The target was YhcF, a DNA-binding transcriptional regulator of the GntR family from Bacillaceae. The site addressed by the 74-residue helical minibinder spanned target helices, strands and loops, and combined a hydrophobic patch with polar and positively charged side chains. All structures and outcomes described here were computed, and none was measured.

Target sequence: MTPSFNDDQTIYRQIAHGIENQILGHVFNAEDKLPSLREQALELEVNINTITKSYNVLLDEELIEKRRGLGFFVTSTAYQAILSKRRRQFFETVVPRIKKDMSLLQIETEELVKALIHEQEK

Starting binder sequence: PSEEDRREFARVLARRGASPEIIRALYEIYAEGDEELEEIMEMFRDGELTPEETLQIARFLGDDYIPEEEAEAQ

Computed backbone of the complex, before any changes:
């Protein structure tokens, strides 16, 4: 399924975020080779310059590394770095946003817990 | 790539109006080319990339990447 893009971020950041999700989901593991720039541009139907920017984001965060003559590879530290970053973002940003929405919608904590447990146990 | 492949690529760049600086830079980068660089050169030959775009991507692949901000400040 082609990933959908939205207006919240630039497309190249959304692509980088999608690749991080693939690492977290074990689609790409440490030492795996990422698709070439052209392959990604074709798969995502975006300009190759957008892919270049996306890969540069991942390089700058040391989630991938360039191996001369071989391409771009997932680093051994990528999974843990992304997991730690995403957990921090979840508790520092997402949870407070949820708490604010719950206050506005008059949702009690127990009500939310029941909904989460019910879906997981069905 | 062979020396003949590199010279042919330089001729294609010249026919497409690339500046001498771009031709020289790509000729030298191509000497150490790999499969991914070959894909980029193919995109150029197919008309999908300008000479300028080709050089920028080739430099990214070869560790000579110049951030967009520095390139504009030239």
């Amino acid at each position: 399924m082609t990933p959908s893009f939205n207006d919240d971020q630039t497309i190249y950041r959304q692509i980088a975020h999608g690749i991080e999700n693939q690492i977290l989901g074990h689609v790409f593991n440490a030492e795996d080779k990422l698709p070439s720039l052209r392959e990604q541009a074709l798969e995502l139907e975006v300009n190759i310059n957008t892919i270049t920017k996306s890969y540069n984001v991942l390089l700058d965060e040391e989630l991938i590394e360039k191996r001369r003559g071989l391409g771009f590879f997932v680093t051994s530290t990528a999974y843990q770095a992304i997991l730690s970053k995403r957990r921090r973002q979840f508790f520092e940003t997402v949870v407070p946003r949820i708490k604010k929405d719950m206050s506005l919608l008059q949702i009690e904590t127990e009500e939310l817990v029941k909904a989460l447990i019910h879906e997981q146990e069905k | 790539p062979s020396e003949e492949d590199r010279r042919e690529f330089a001729r294609v760049l010249a026919r497409r109006g690339a500046s001498p600086e771009i031709i020289r830079a790509l000729y030298e980068i191509y000497a150490e080319g790999d499969e991914e660089l070959e894909e980029i050169m193919e995109m150029f030959r197919d008309g999908e990339l300008t000479p300028e775009e080709t050089l920028q991507i080739a430099r990214f692949l070869g560790d000579d990447y110049i951030p967009e901000e520095e390139a504009e400040a030239q």

At the start, binder Phe60 lay against target Leu37, Thr52, Tyr55, Asn56, Leu59 and Phe72, with binder Leu61 alongside. Binder Glu36 hydrogen-bonded to the backbone of target Leu37, while binder Glu42 and Glu48 formed salt bridges with target Arg38. Each variant was made by changing the best binder so far, called the incumbent.

According to the prediction, Glu42 to Leu, Leu49 to Phe and Tyr65 to His made the binder far worse at holding the target. Glu42 had paired with target Arg38, Leu49 had grazed target Ile48, and Tyr65 had rested on target Asn56. The variant could not be placed reliably. Leucine cannot form a salt bridge, which may have contributed, and the starting design remained the incumbent.

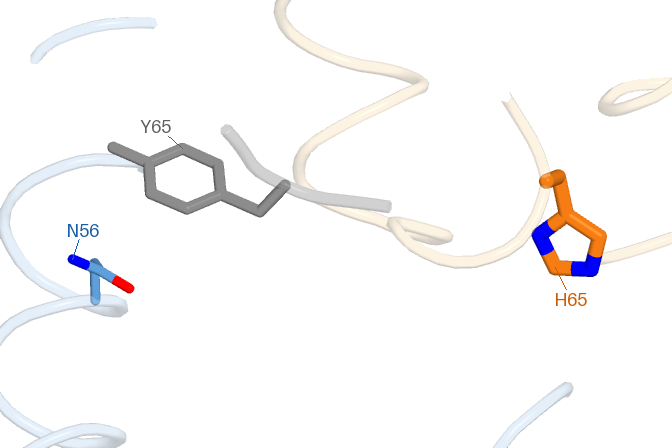
Binder Tyr65 to His is overlaid on the earlier pose, with the old side chain gray, the new one orange and target Asn56 blue. Dashes in these pictures mark polar contacts in a single prediction; the text goes by what most predictions agree on, which may be fewer bonds.

With Asp34 to His, Leu49 to Asn and Glu68 to Trp, the binder was expected to bind less tightly. Asp34 had touched target Gly69 and Glu68 had paired with target Lys53, but the new contacts were uncertain. Removing acids near a basic surface, or making the neighbour of target Ile48 polar, could each have been costly.

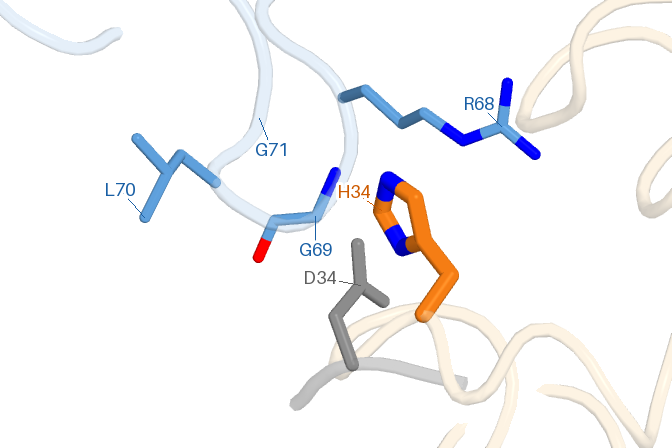
Binder Asp34 to His is shown with target Arg68, Gly69, Leu70 and Gly71.

Predicted binding strength for the variant carrying Glu48 to Met and Leu61 to His was far lower than for the incumbent. No dependable arrangement emerged. Methionine lacked the charge that had tied Glu48 to target Arg38, and polar histidine probably suited target Leu37 and Phe72 less well than leucine had.

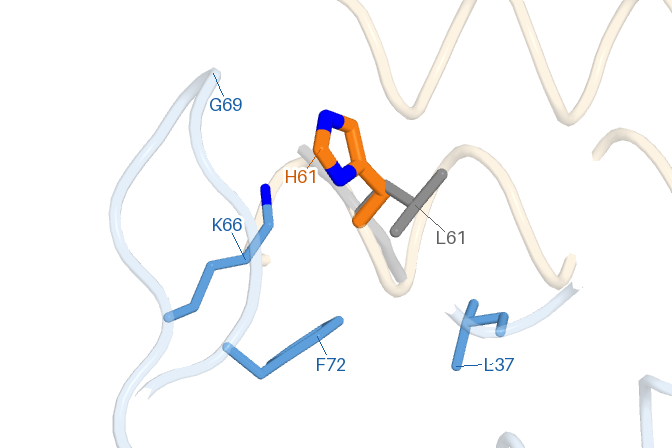
Binder Leu61 to His is shown with target Leu37, Lys66, Gly69 and Phe72.

Introducing Arg6 to Phe, Arg24 to Glu and Glu53 to Gln greatly raised predicted binding, and this variant became the incumbent. Glu53 had only brushed target Asn49, whereas Gln53 lay against it and hydrogen-bonded to both it and target Asn47. An amide can donate as well as accept hydrogen bonds, which plausibly suited these asparagines. Binder positions 6 and 24 made no lasting contact before or after, although their contribution could not be excluded.

The binder also shifted. Its Glu32 and Asp34 gained salt bridges to target Arg68 and Lys66, respectively, while its Phe60 left target Tyr55 and its Leu61 eased away from target Leu37.

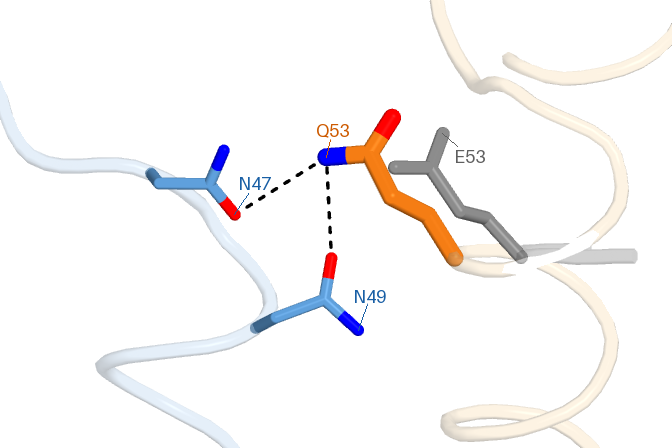
Binder Glu53 to Gln is shown with target Asn47 and Asn49.

After Asp34 to Glu and Tyr65 to Gln, the binder was predicted to bind less readily. Glu34 kept the hydrogen bond to the backbone of target Gly69 but lost the salt bridge to target Lys66, suggesting that length mattered as well as charge. Gln65 lost the tyrosine's packing and hydrogen bond with target Arg68. Neither change was kept.

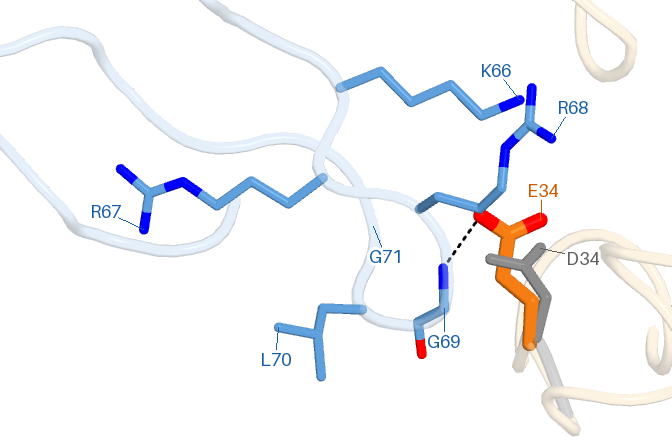
Binder Asp34 to Glu is shown with target Lys66 through Gly71.

For modelled binding, Glu35 to Arg with Glu36 to Tyr was very harmful, leaving the binder's position unresolved. Arginine reversed a charge that had paired with target Lys33. Glu36 had fitted against target Ser36, Leu37 and Phe72 while bonding to the target backbone, an arrangement that a bulky ring probably could not reproduce.

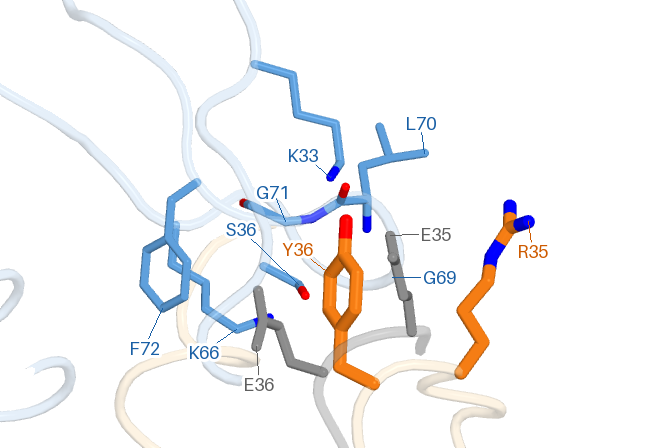
Binder Glu36 to Tyr and Glu35 to Arg are overlaid on the earlier pose, with target residues including Lys33, Ser36 and Phe72.

The prediction was that Asp34 to Gln and Glu36 to Trp made the binder much worse at holding the target. No trustworthy complex was obtained. Both changes removed carboxylates, one formerly paired with target Lys66 and the other bonded to the backbone of target Leu37. Tryptophan's size may have added to the difficulty.

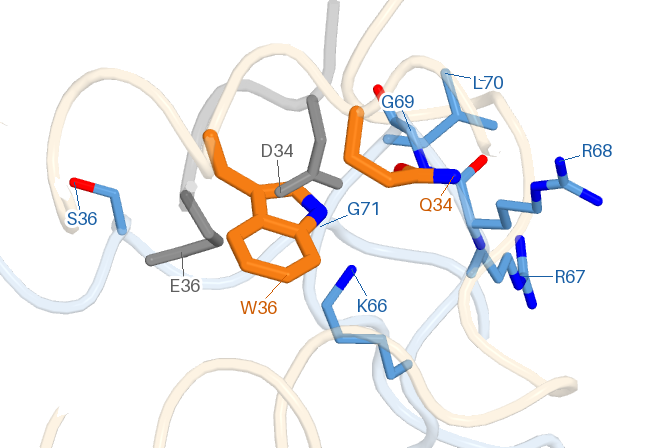
Binder Glu36 to Trp and Asp34 to Gln are overlaid on the earlier pose, with target Ser36 and Lys66 through Gly71.

With Glu32 to Gln and Gln53 to His, weaker binding was expected. Gln32 still touched target Arg68, but without a salt bridge. His53 preserved the glutamine's interactions with target Asn49 but not its hydrogen bond to target Asn47. Either loss might have explained the decline, since packing survived at both positions.

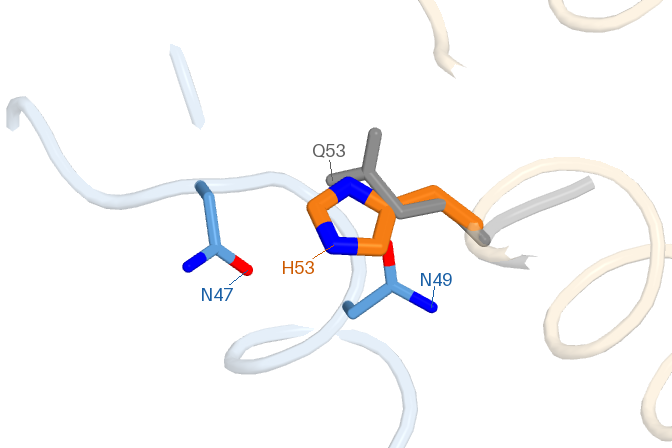
Binder Gln53 to His is shown with target Asn47 and Asn49.

Computed binding strength with Glu35 to Phe and Gln56 to Asn fell far below the incumbent's, and the new contacts could not be established. As with arginine earlier, replacing Glu35 removed the partner of target Lys33, and any relief of repulsion from nearby target Glu39 did not rescue the variant. The shorter Asn56 may also have failed to reach target Asn49, to which Gln56 had hydrogen-bonded.

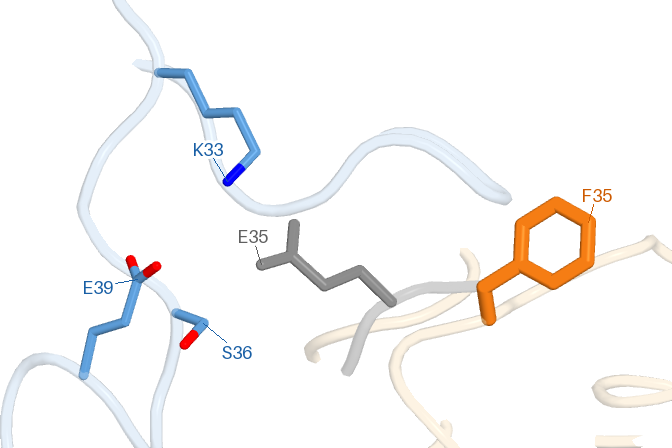
Binder Glu35 to Phe is overlaid on the earlier pose, with target Lys33, Ser36 and Glu39.

Introducing Glu39 to Gln and Leu61 to Ile lowered predicted binding. Binder Gln39 kept the hydrogen bond to target Ser36 and the contact with target Arg38, while removing a like charge near the target's own Glu39. Ile61, however, lost the leucine's light contacts with target Leu37 and Phe72, and binder Gln53 lost its backbone hydrogen bond with target Asn49. These losses may have outweighed any electrostatic benefit.

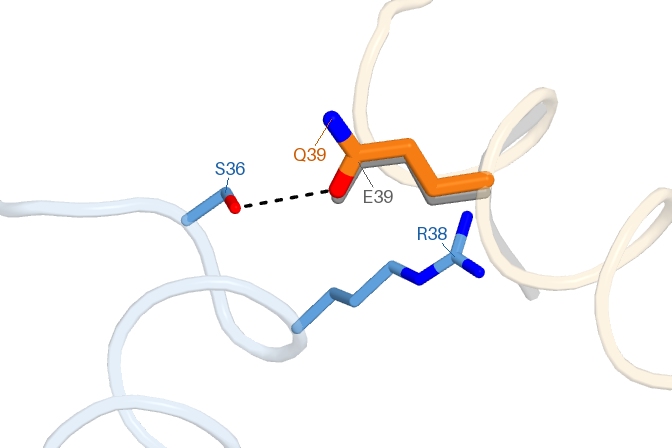
Binder Glu39 to Gln is shown with target Ser36 and Arg38.

Given Glu42 to Gln and Phe60 to Tyr, the binder was predicted to bind far less readily, and its placement became unreliable. Both changes looked conservative, yet glutamine could not retain the salt bridge to target Arg38. Tyrosine added a hydroxyl to a ring that had sat among target Leu37, Leu59 and Phe72, where burying a polar group was probably unfavourable.

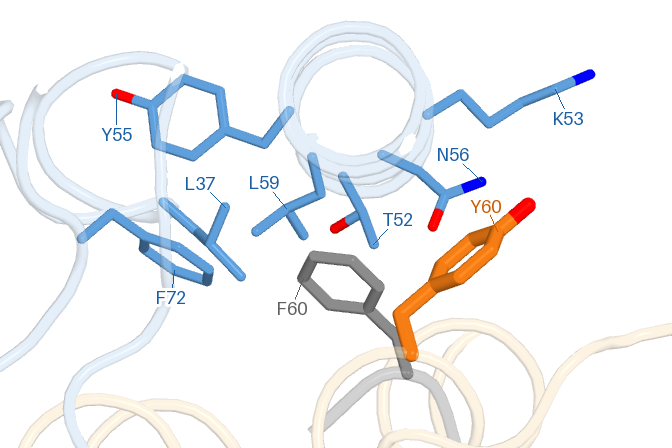
Binder Phe60 to Tyr is shown with target residues including Leu37, Thr52, Asn56, Leu59 and Phe72.

For computed binding, Glu36 to Ala with Gln53 to Ser was strongly detrimental. The complex was poorly defined. Alanine had no side-chain acceptor for the backbone of target Leu37, and serine was probably too short to span target Asn47 and Asn49. Small and large replacements for Glu36 had now both accompanied steep declines, suggesting a need for glutamate itself, although it was never changed alone.

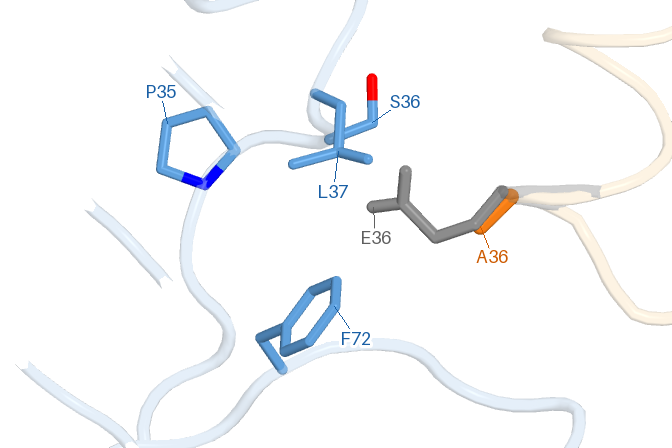
Binder Glu36 to Ala is shown with target Pro35, Ser36, Leu37 and Phe72.

According to the prediction, Ile29 to Met and Phe44 to Val made the binder better at holding the target, and both were carried forward. Neither original residue had a persistent target contact; Met29 just reached target Lys66, and Val44 stayed out of contact. Elsewhere, the backbones of binder Glu35 and target Gly69 gained a hydrogen bond, while binder Ile57 lost contact with target Asn49. The helices may have settled differently, but the direct contacts did little to explain the gain.

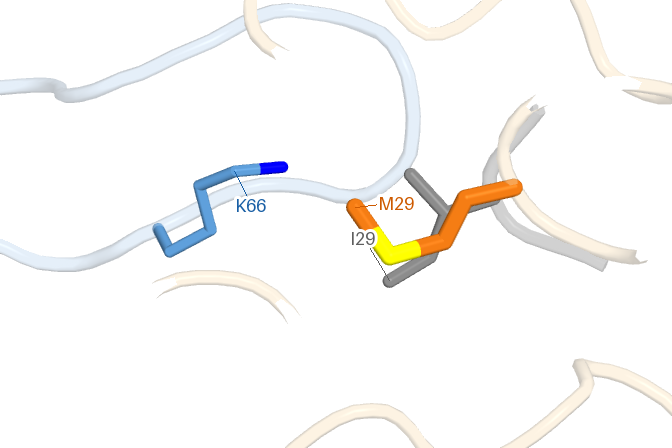
Binder Ile29 to Met is shown with target Lys66.

With Ile57 to Thr and Asp64 to Ile, the binder was expected to bind more tightly, and it became the incumbent. Ile57 had rested on target Ile48, whereas Thr57 hydrogen-bonded to target Asn49, which lost hydrogen bonds from binder Gln53 and Gln56. Asp64 had made no stable contact, but Ile64 nestled against target Leu59, Lys66 and Phe72, extending the hydrophobic contact beside binder Phe60.

Binder Glu35 and Leu49 also gained packing against target Leu70 and Ile48, respectively. Each new side chain seemed to match its surroundings, a hydroxyl facing an amide and a hydrocarbon facing a nonpolar patch, but their contributions could not be separated.

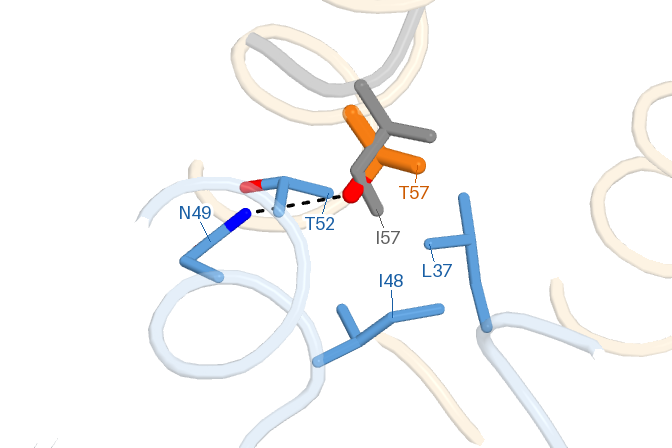
Binder Ile57 to Thr is shown with target Leu37, Ile48, Asn49 and Thr52.

Predicted binding strength with Ala31 to Val and Glu68 to Gln was about level with that of the incumbent, which was retained. Binder position 31 stayed off the interface. Glu68 had by now paired with target Arg68, and glutamine lost that interaction. Binder Glu28 formed a salt bridge to the same arginine and binder Tyr65 leaned against it, perhaps compensating.

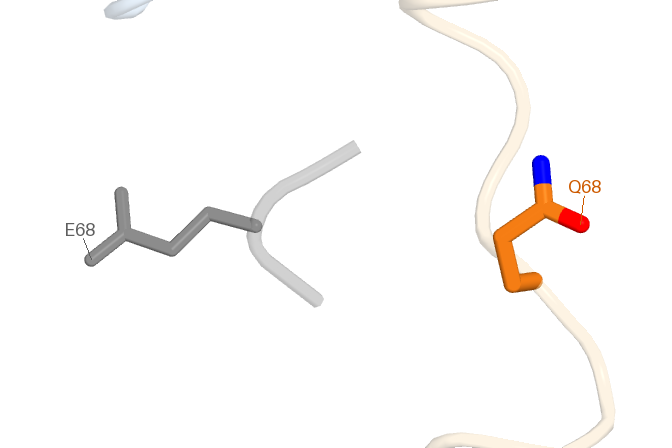
Binder Glu68 to Gln is shown with the old binder overlaid on the new pose and no target residue near enough to draw.

Introducing Arg16 to Glu, Arg59 to Leu and Asp63 to Asn left predicted binding essentially intact. None of these positions engaged the target steadily before or after, which probably explained the tolerance, although some binder contacts with target Ile48 and Asn49 lapsed. The changes were not adopted.

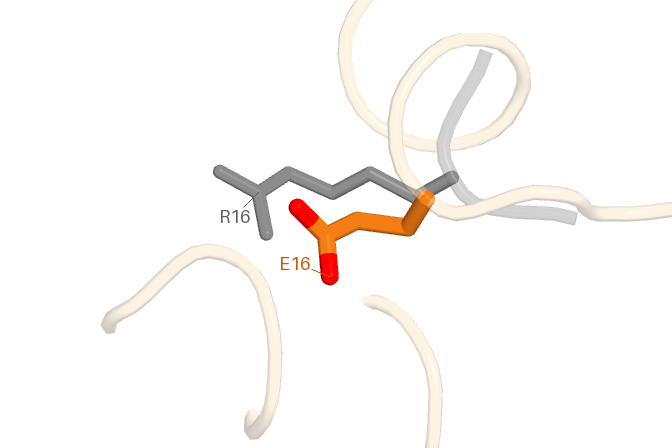
Binder Arg16 to Glu is shown with no target residue near enough to draw.

After Thr54 to Ala and Pro67 to Glu, the binder was predicted to bind much as before, so the incumbent stood. Neither position held on to the target in either design. Binder Glu32, Tyr65 and Glu69 gained interactions with target Arg68, suggesting that extra contacts with this loop arginine added little.

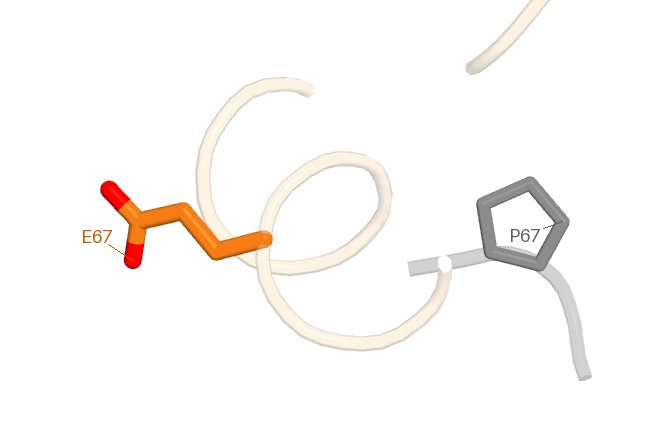
Binder Pro67 to Glu is shown with the old binder overlaid on the new pose and no target residue within drawing range.

For modelled binding, Met43 to Phe with Gln53 to Phe was severely harmful, and no credible placement was found. Flexible Met43 had fitted against target Arg38 and Ile48, where a rigid ring may have been too bulky. Gln53 had lain against target Asn49 with a backbone hydrogen bond, in a polar setting probably ill suited to phenylalanine.

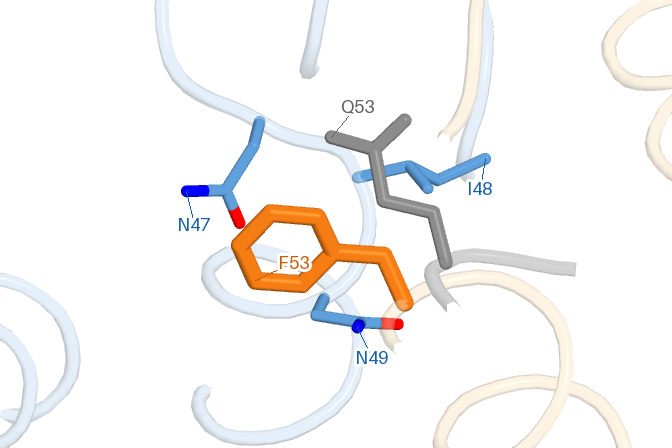
Binder Gln53 to Phe is shown with target Asn47, Ile48 and Asn49.

By the prediction, Glu52 to Leu and Phe60 to Leu made the binder far worse at holding the target. Its bound position was uncertain. Glu52 had merely skimmed target Asn49, whereas Phe60 had contacted target Leu37, Thr52, Asn56, Leu59 and Phe72. Loss of the ring was therefore the likelier cause, and together with the tyrosine variant it suggested that both shape and nonpolar character mattered there.

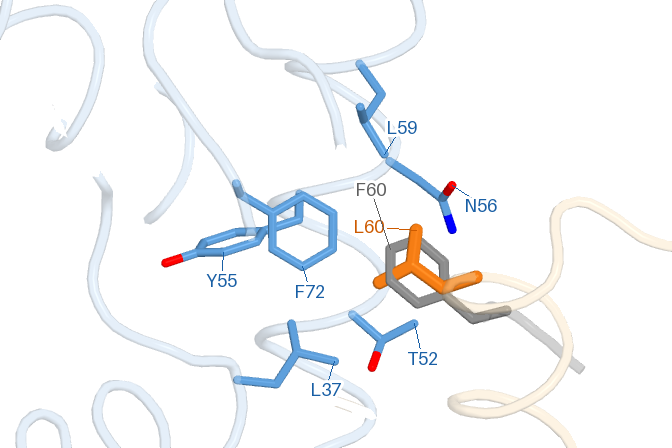
Binder Phe60 to Leu is shown with target Leu37, Thr52, Tyr55, Asn56, Leu59 and Phe72.

The best design overall carried Arg6 to Phe, Arg24 to Glu, Ile29 to Met, Phe44 to Val, Glu53 to Gln, Ile57 to Thr and Asp64 to Ile. It was predicted to bind far better than the starting design, and its interface was modelled with confidence.

Final binder sequence: PSEEDFREFARVLARRGASPEIIEALYEMYAEGDEELEEIMEMVRDGELTPEQTLQTARFLGDIYIPEEEAEAQ

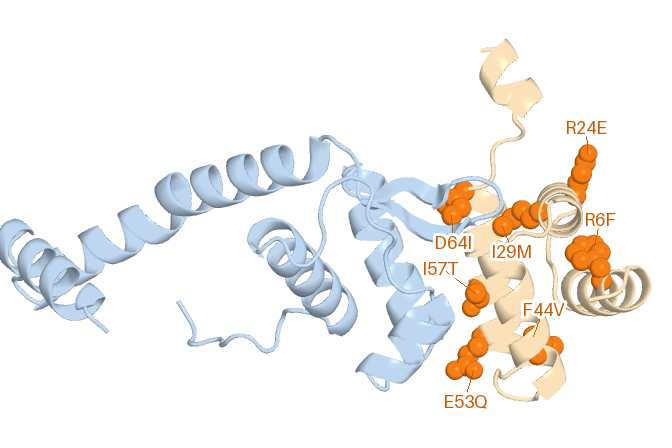
The final complex is shown with the target pale blue, the binder pale orange and the side chains that differ from the start as orange spheres.

Because changes always came in groups, the preferences of single positions remained inferences. The predictions favoured a binder that covered the hydrophobic patch at target Leu37, Leu59 and Phe72 with phenylalanine at position 60 and isoleucine at 64, retaining leucine at 61 and a flexible methionine at 43 against target Arg38 and Ile48. Around target Asn49, they favoured neutral polar side chains: binder Gln53, Gln56 and Thr57.

They also favoured keeping the binder's acids: a short Asp34 for target Lys66, Glu35 beside the target loops, Glu36 for the backbone of target Leu37, and Glu42 and Glu48 for target Arg38. Partners for target Arg68 appeared more interchangeable. The changes to avoid were those that removed these anchoring acids, put bulky rings at binder positions 35, 36, 43 or 53, or made binder Phe60 smaller or more polar.